# Mutating a nanobody against a DUF4249 family protein

The target was a bacterial DUF4249 family protein, possibly a single domain of it.

Target sequence: MKNAVYVLLGLVLLGAMSSCESKDPAILKVFVRSSSNQLMSGAKVVVIGDQQSNPPTGAFVDTSYTNTSGFTAVDMDQYFDLSGPDNTTGYFDIVVKHNNKIGTGYTRCRVHTTAVETIFLPN

Starting nanobody (VHH), numbered sequentially along the chain: QVQLQESGGGLVQAGGSLRLSCAASGSIASDPVMTWYRQAPGKQREWVATMVDDDMKKYASSVEGRFTLSRDNAKNTVYLQMNSLKPEDTAVYYCNLAQGFSSYWGQGTQVTVSS

In silico complex, binder last:
């Protein structure tokens, strides 16, 4: 009878996996809404590093599409992992398209933090 | 490995028009982001316009309604049509191409708008 051993082993593995993730990921969550405030699925979202920010953000271009809940969650550790340990903040332009309507935005992202930005499409 | 060449700058009277070109060559991805910047003497370089796609364009408020981006994908060239030019538009105009984690700059083209 070793059912308790299997449960303990499973719990230890889950605990070990949790302790290996000591930091939250950097995420940019972009919601896209119509001018009538409806969440828009399938919108194209392009995130672009602002090389003219102060301090400058490095080059970065990521394209994704909003899901059925009207958002995309962009993994910003792609940027921070390459930008070096001293770069904890970046500035990003956001351009979105849905049904030939364009929206734009601008946000700051930080390591270990979720940034949330909502882009409204024009009429 | 990307090379950019700007052209189309020059001297024009206020109210006039110019069309700038930024021709790209080399290993260009399918969806590069192309941006125009400008720098007047003694000033910081400022953003002018960004082209993500034929229908995904963004303009600085100082130029919106006067400047228009377009491109010719067959030539890998982006154009900046500049109308209703003002003396404050006088600057060296630079294009930038960003793709993935890399960016590339042209040498710049001078635009001078006389009053």
């Amino acid at each position: 009878m070793k059912n308790a051993v299997y449960v303990l082993l499973g719990l230890v593995l889950l605990g070990a996996m949790s302790s290996c993730e000591s930091k939250d990921p950097a995420i940019l969550k972009v919601f896209v809404r119509s001018s009538s405030n409806q969440l828009m699925s399938g919108a194209k979202v392009v995130v672009i590093g602002d090389q003219q920010s102060n301090p400058p953000t490095g080059a970065f271009v990521d394209t994704s599409y909003t899901n059925t809940s009207g958002f995309t969650a962009v993994d910003m550790d792609q940027y921070f992992d390459l930008s070096g340990p001293d770069n904890t903040t970046g500035y990003f332009d956001i351009v979105v398209k849905h049904n030939n309507k364009i929206g734009t935005g601008y946000t700051r992202c930080r390591v270990h933090t979720t940034a949330v930005e909502t882009i409204f499409l024009p009429n | 490995q990307v090379q950019l060449q700007e052209s189309g700058g020059g001297l024009v009277q206020a109210g006039g028009s110019l069309r700038l070109s930024c021709a790209a060559s080399g290993s260009i991805a399918s969806d590069p982001v192309m941006t125009w910047y400008r720098q007047a003497p003694g000033k910081q370089r400022e953003w002018v316009a960004t082209m993500v796609d034929d229908d995904m364009k963004k303009y600085a408020s100082s130029v919106e309604g006067r400047f228009t981006l377009s491109r010719d994908n067959a030539k890998n060239t982006v154009y900046l049509q500049m109308n209703s030019l003002k003396p404050e538009d006088t600057a060296v105009y630079y294009c930038n191409l960003a793709q993935g984690f890399s960016s590339y700059w042209g040498q710049g083209t001078q635009v001078t708008v006389s009053s």

All structures and outcomes described here came from a structural model, so they are plausible predictions that have not been checked by experiment.

## Contacts across the CDR loops

Step 1 mutated the binder's valine 33 to methionine. This CDR1 valine rested against the target's Ile48 and Val61. The calculation strongly disfavored the mutation, and the starting design remained the parent, the design on which the next step was built. The variant could not be placed reliably on the target. A long, flexible side chain may have fitted poorly where a compact one had sat.

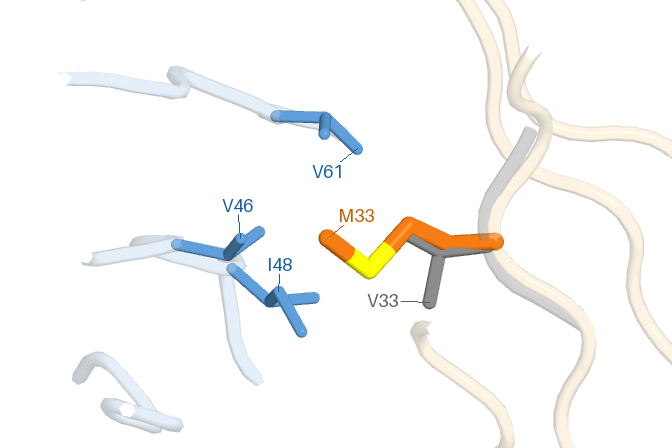
Valine 33 to methionine, overlaid on the parent's pose near target Val46, Ile48 and Val61, with the old side chain gray, the new one orange and target residues blue. In every panel, a dashed line is a polar contact in that particular model; the discussion ignores those that don't recur across predictions.

Step 2 changed methionine 56 to glutamine in CDR2. The methionine lay against the target's Lys44, Val95, Val96, Lys97 and Ile102. Predicted binding became much weaker, and no dependable binding geometry emerged. Glutamine is about as long as methionine, so the likelier problem was a polar amide on a surface of aliphatic side chains and lysine stems.

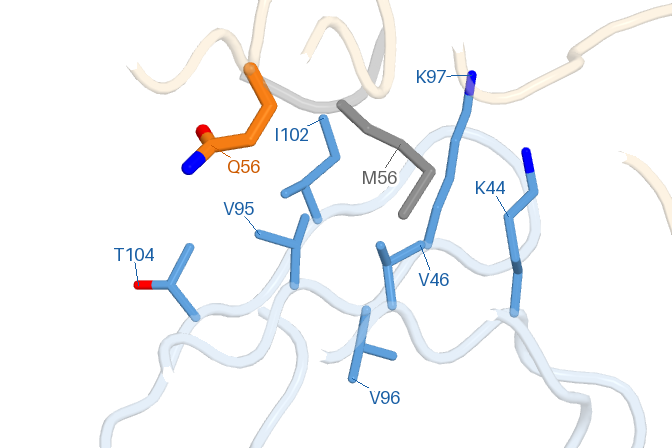
Methionine 56 to glutamine, with target Lys44, Val95, Val96, Lys97 and Ile102.

In step 3, the binder's valine 33, in contact with target Ile48 and Val61, went to phenylalanine. This variant was disfavored, and its position on the target was uncertain. Methionine and phenylalanine are both hydrophobic, which suggested that the constraint here was size or shape.

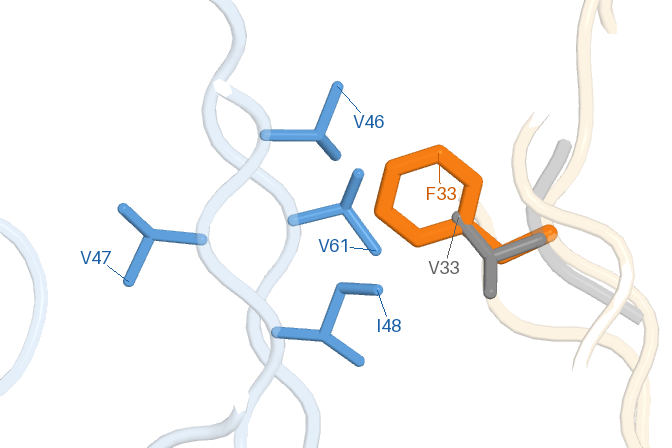
Valine 33 to phenylalanine, overlaid on the parent's pose, with target Val46, Val47, Ile48 and Val61.

Step 4 mutated serine 103 to leucine in CDR3, where the serine formed a hydrogen bond with the target's Gln51. The result was weaker predicted binding. The model gave no trustworthy complex to inspect, but a leucine side chain cannot hydrogen bond, and that may have been the cost.

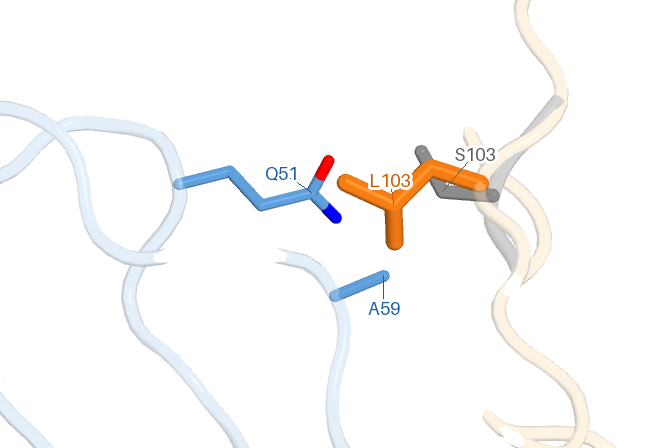
Serine 103 to leucine, overlaid on the parent's pose, with target Gln51 and Ala59.

Step 5 took the same serine 103, the partner of target Gln51, to asparagine. The calculation strongly disfavored it and again left the binder's placement unresolved. Polarity alone was evidently not enough, so serine's small size may have mattered too. The contacts did not explain why asparagine fared worse than leucine.

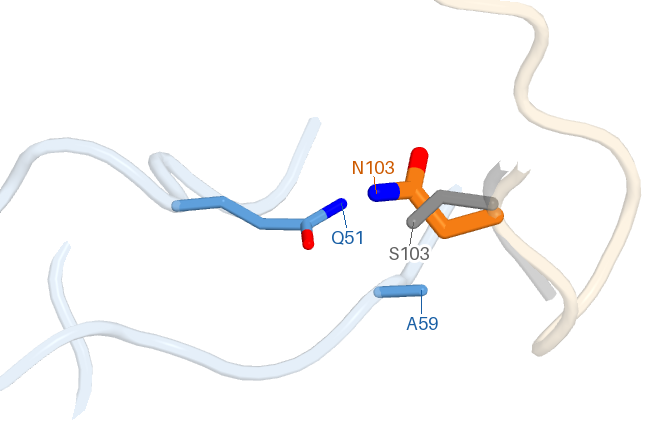
Serine 103 to asparagine, with target Gln51 and Ala59.

## Acidic residues in CDR2 and CDR1

Step 6 changed aspartate 53 to glutamate in CDR2. The aspartate formed a salt bridge with the target's Lys44. Predicted binding was stronger, and this variant became the parent. Glu53 kept that salt bridge, lay along the Lys44 side chain and also paired with target Lys97. The extra methylene probably gave the same negative charge a better reach toward these lysines.

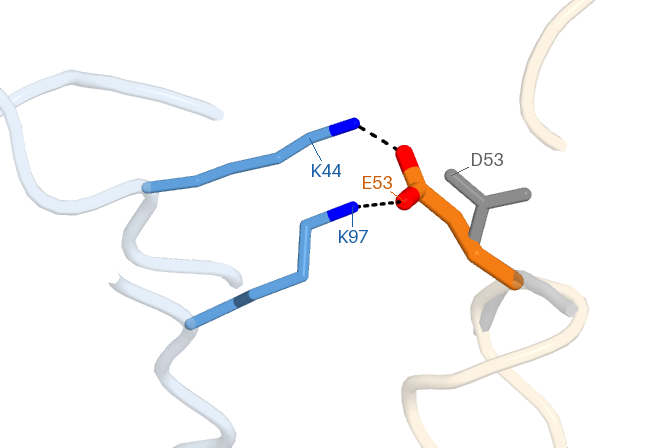
Aspartate 53 to glutamate, with target Lys44 and Lys97.

Step 7 mutated aspartate 31 to tyrosine in CDR1, at a position that only grazed the target's Thr63. The mutation was disfavored and was not kept. Tyr31 found no consistent partner. Elsewhere, binder Glu53 lost its close packing with target Lys44, and binder Met56 its contact with target Val96. The ring may have disturbed the seating of CDR2 while offering nothing in return.

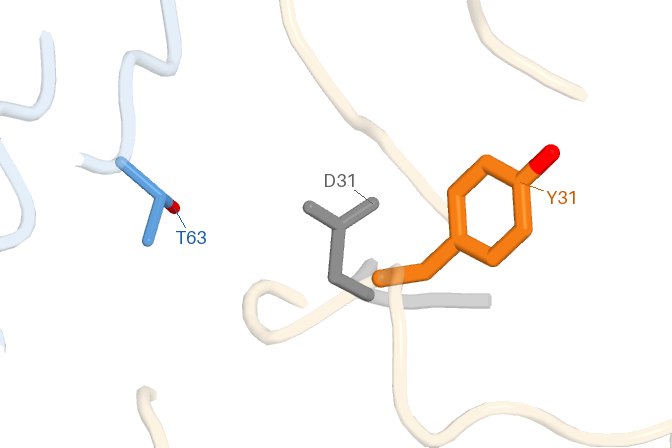
Aspartate 31 to tyrosine, with target Thr63.

## CDR3 and the target strand around Val61

Step 8 combined glycine 100 to phenylalanine with phenylalanine 101 to arginine. The binder's Gly100 made a main-chain hydrogen bond to the backbone of target Val61, while its Phe101 nestled against target Phe60, Gln78 and Leu82. Predicted binding was much weaker, so the parent stayed.

The binder adopted a different pose, with Phe100 just brushing target Thr63 and Arg101 hydrogen bonding to the backbone of target Ala73. Replacing an aromatic ring with a charge on a largely hydrophobic patch was a plausible cause, but this step could not separate the mutations.

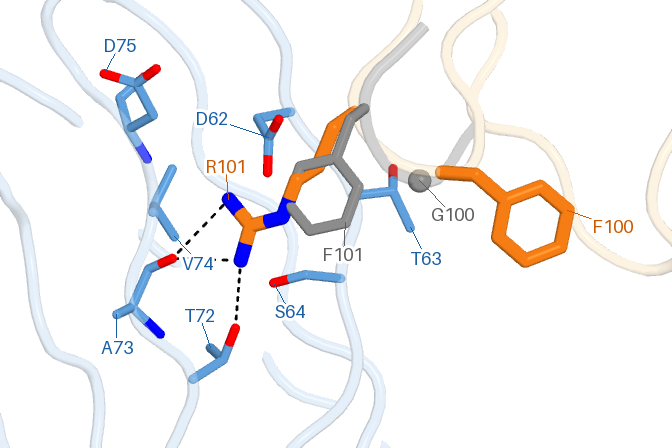
Glycine 100 to phenylalanine and phenylalanine 101 to arginine, with the parent overlaid on the new pose near target Asp62, Thr63, Ser64 and Ala73.

Step 9 paired asparagine 96 to leucine with serine 102 to alanine. Both binder residues made only glancing contact, Asn96 with target Gln51 and Ser102 with target Ala59. The pair was strongly disfavored and was dropped. Neither new residue held a stable contact with the target. Such marginal losses did not explain so large an effect, although a change in the conformation of CDR3 was one possibility.

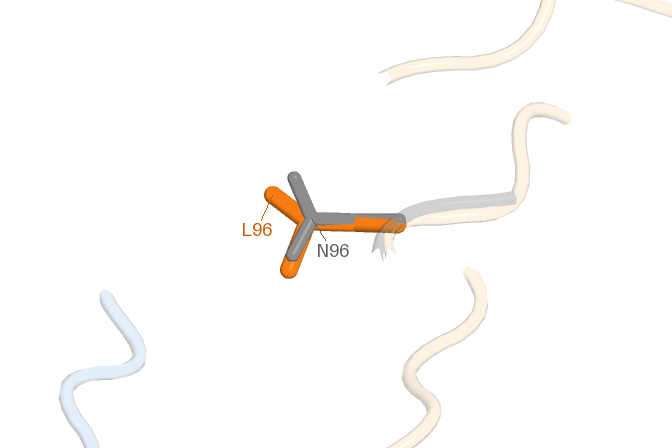
Asparagine 96 to leucine, with the parent overlaid on the new pose and no target residue near enough to draw.

Step 10 mutated glycine 100 to phenylalanine and serine 102 to tyrosine. In the parent, the glycine was bonded to the backbone of target Val61 and the serine skimmed target Ala59. Predicted binding was essentially unchanged, and the parent was retained.

Phe100 preserved the backbone hydrogen bond, and Tyr102 touched Ala59 as lightly as serine had, so both rings seemed to be tolerated without contributing. This pointed toward Arg101 as the trouble in step 8, although that mutation was never tested alone.

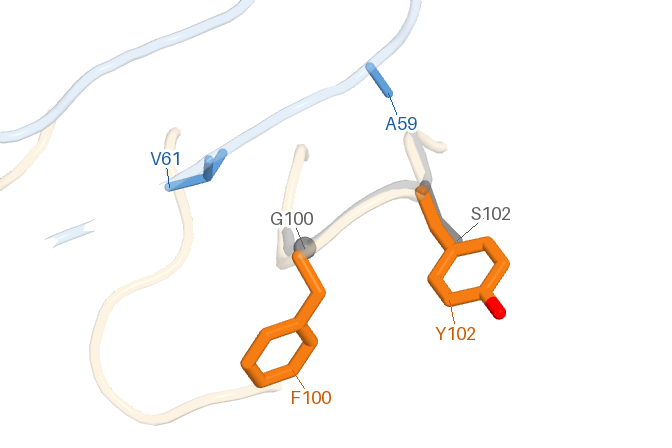
Glycine 100 to phenylalanine and serine 102 to tyrosine, with target Ala59 and Val61.

Step 11 changed the binder's alanine 98 to methionine. The alanine only just reached the target's Gln51 and Val61. The calculation strongly favored this mutation, and Met98 joined Glu53 in the parent. The new side chain settled against target Gln51, Ala59, Phe60 and Val61. It probably filled space that alanine had left empty, burying more surface while staying flexible enough to follow its shape.

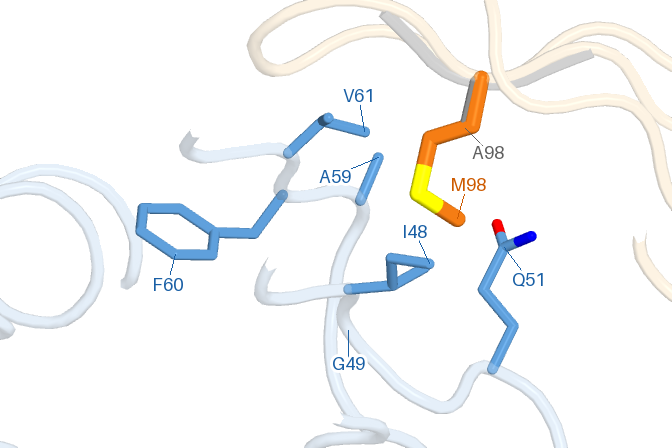
Alanine 98 to methionine, with target Ile48, Gly49, Gln51, Ala59, Phe60 and Val61.

## CDR2 and the target surface around Val95

Step 12 combined valine 52 to leucine with lysine 58 to valine. The binder's Val52 contacted target Val46 and Val95, and its Lys58 formed a salt bridge with target Asp93 while leaning on target Thr104. Together the mutations gave stronger predicted binding, and both were carried forward.

Leu52 kept the same partners, while Val58 gave up the salt bridge and sat against target Val95 and Thr104. The surrounding polar contacts also rearranged. Binder Asp54 gained a salt bridge with target Lys44 and a backbone hydrogen bond with target Lys97, whereas binder Glu53 and Asp55 lost their salt bridges to Lys97, and Asp55 its packing there. In the framework, Arg45 gained a backbone hydrogen bond with target Gln52. Fuller hydrophobic coverage of Val95 may have helped, but neither mutation could be credited alone.

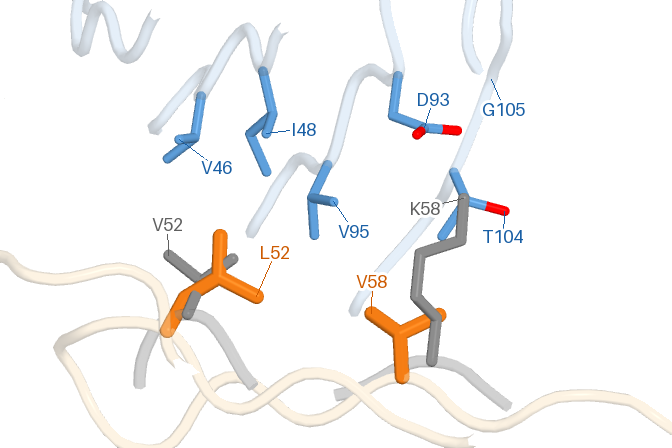
Valine 52 to leucine and lysine 58 to valine, with target Val46, Asp93, Val95 and Thr104.

Step 13 mutated leucine 52 to lysine and, in CDR3, methionine 98 to leucine. The binder's Leu52 covered target Val46 and Val95, and its Met98 lay against target Gln51, Ala59, Phe60 and Val61. This combination was strongly disfavored, leaving the parent in place.

Lys52 retained only Val46, and Leu98 only Ala59 and Val61. Binder Met56 picked up target Lys44 and Val46, but binder Glu53 lost its packing with Lys44, and binder Asp54 its packing and salt bridge with target Lys97. A positive charge near the target's valines and lysines could have hurt, as could the shorter, branched side chain at position 98.

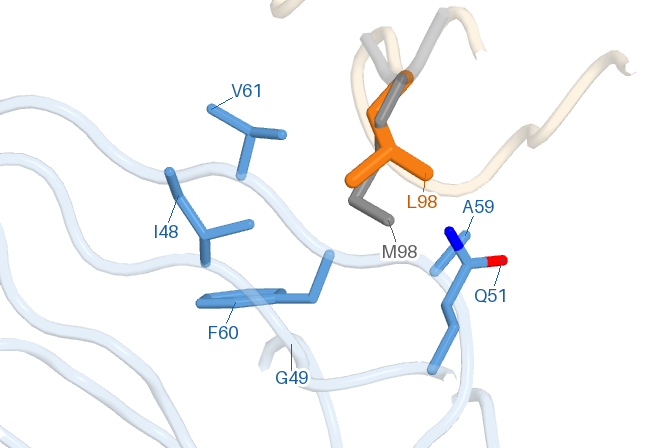
Methionine 98 to leucine, with target Ile48, Gly49, Gln51, Ala59, Phe60 and Val61.

## CDR3 and CDR1 near target Phe60 and Val61

Step 14 changed the binder's phenylalanine 101 to leucine. The ring sat against target Phe60, Gln78 and Leu82. The calculation had no clear preference, so the parent kept Phe101. Leu101 still contacted Phe60 and Leu82, though not Gln78. Binder Asp31 gained a hydrogen bond to target Thr63, while binder Glu53 lost its packing and salt bridge with target Lys44. Hydrophobic bulk seemed to matter more at position 101 than aromaticity.

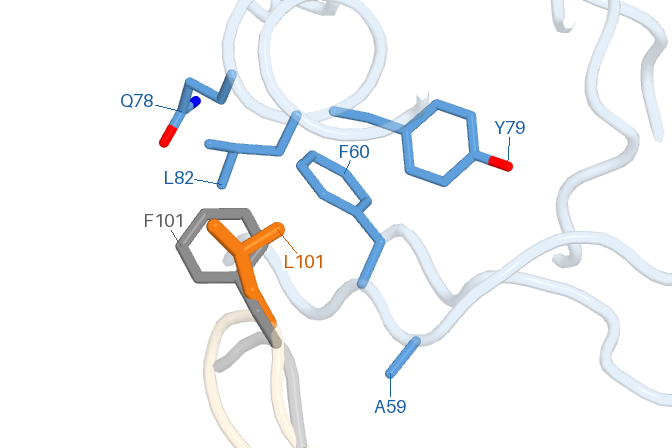
Phenylalanine 101 to leucine, with target Ala59, Phe60, Gln78, Tyr79 and Leu82.

Step 15 paired valine 33 to leucine with serine 103 to asparagine. The valine touched target Ile48 and Val61, and the serine hydrogen bonded to target Gln51. Predicted binding came out much weaker, and neither mutation was kept.

The binder shifted, leaving Leu33 in faint contact with target Val46 and Thr63 and Asn103 without a lasting partner. The binder's Leu52, Glu53 and Met56 lost their packing with target Val95, Lys44 and Val96, respectively. Asn103 had already been strongly disfavored alone in an earlier parent, so the share due to Leu33 was unclear.

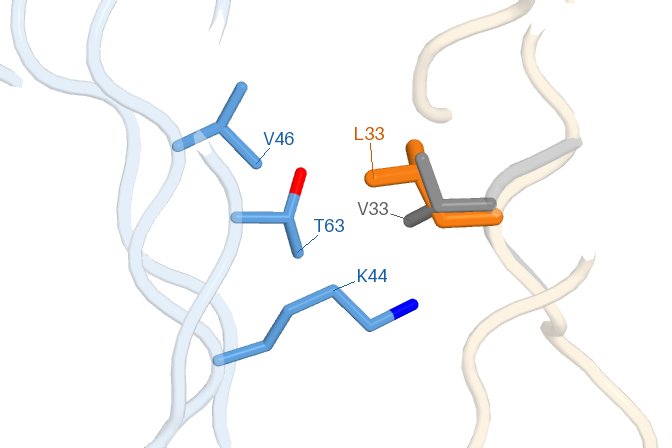
Valine 33 to leucine, with the parent overlaid on the new pose near target Lys44, Val46 and Thr63.

Step 16 mutated the binder's glycine 100, whose backbone was bonded to that of target Val61, to tryptophan. Predicted binding stayed about the same, and the parent was unchanged. Trp100 kept the hydrogen bond and added no contacts. As in step 10, this position appeared to work through its main chain.

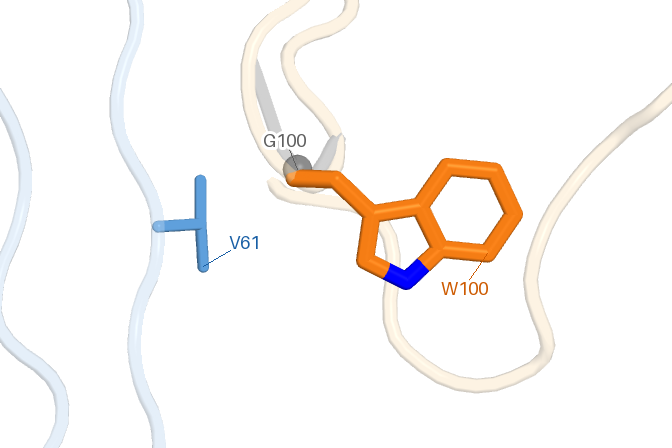
Glycine 100 to tryptophan, with target Val61.

## The whole interface

The best design was the one from step 12, carrying valine 52 to leucine, aspartate 53 to glutamate, lysine 58 to valine and alanine 98 to methionine. Its predicted binding was much stronger than that of the starting nanobody, and its interface was modelled with confidence.

Final sequence: QVQLQESGGGLVQAGGSLRLSCAASGSIASDPVMTWYRQAPGKQREWVATMLEDDMKVYASSVEGRFTLSRDNAKNTVYLQMNSLKPEDTAVYYCNLMQGFSSYWGQGTQVTVSS

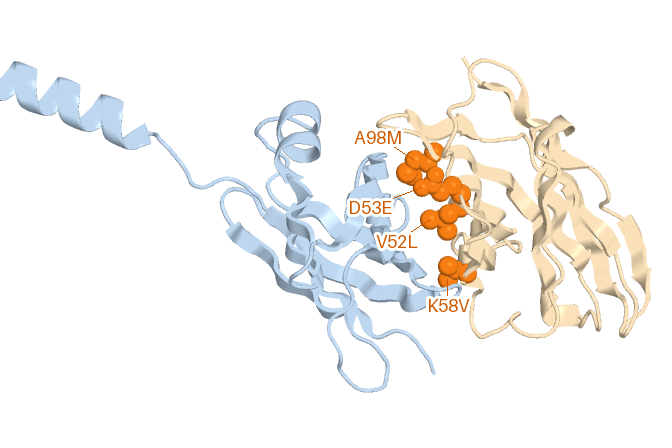
The final complex, with the target pale blue, the binder pale orange and side chains that differ from the start as orange spheres.

The predictions favored well-fitted hydrophobic side chains against the target's strands. The clearest case was binder Met98, which reached across target Ala59, Phe60 and Val61. In CDR2, the favored set was Leu52, Met56 and Val58 around target Val95, together with acidic residues at positions 53 and 54 facing target Lys44 and Lys97. Binder position 101 accepted phenylalanine or leucine against target Phe60 and Leu82. Position 100 supplied a backbone hydrogen bond to target Val61 and gained nothing from a ring.

The predictions also favored keeping the binder's compact Val33 against target Ile48 and Val61, and its small Ser103 beside target Gln51. They argued against larger side chains at either position, and against a polar replacement for Met56. Positive charges at binder positions 52 and 101, leucine at 98, and the joint replacement of Asn96 and Ser102 also looked worth avoiding, though that evidence came only from paired mutations.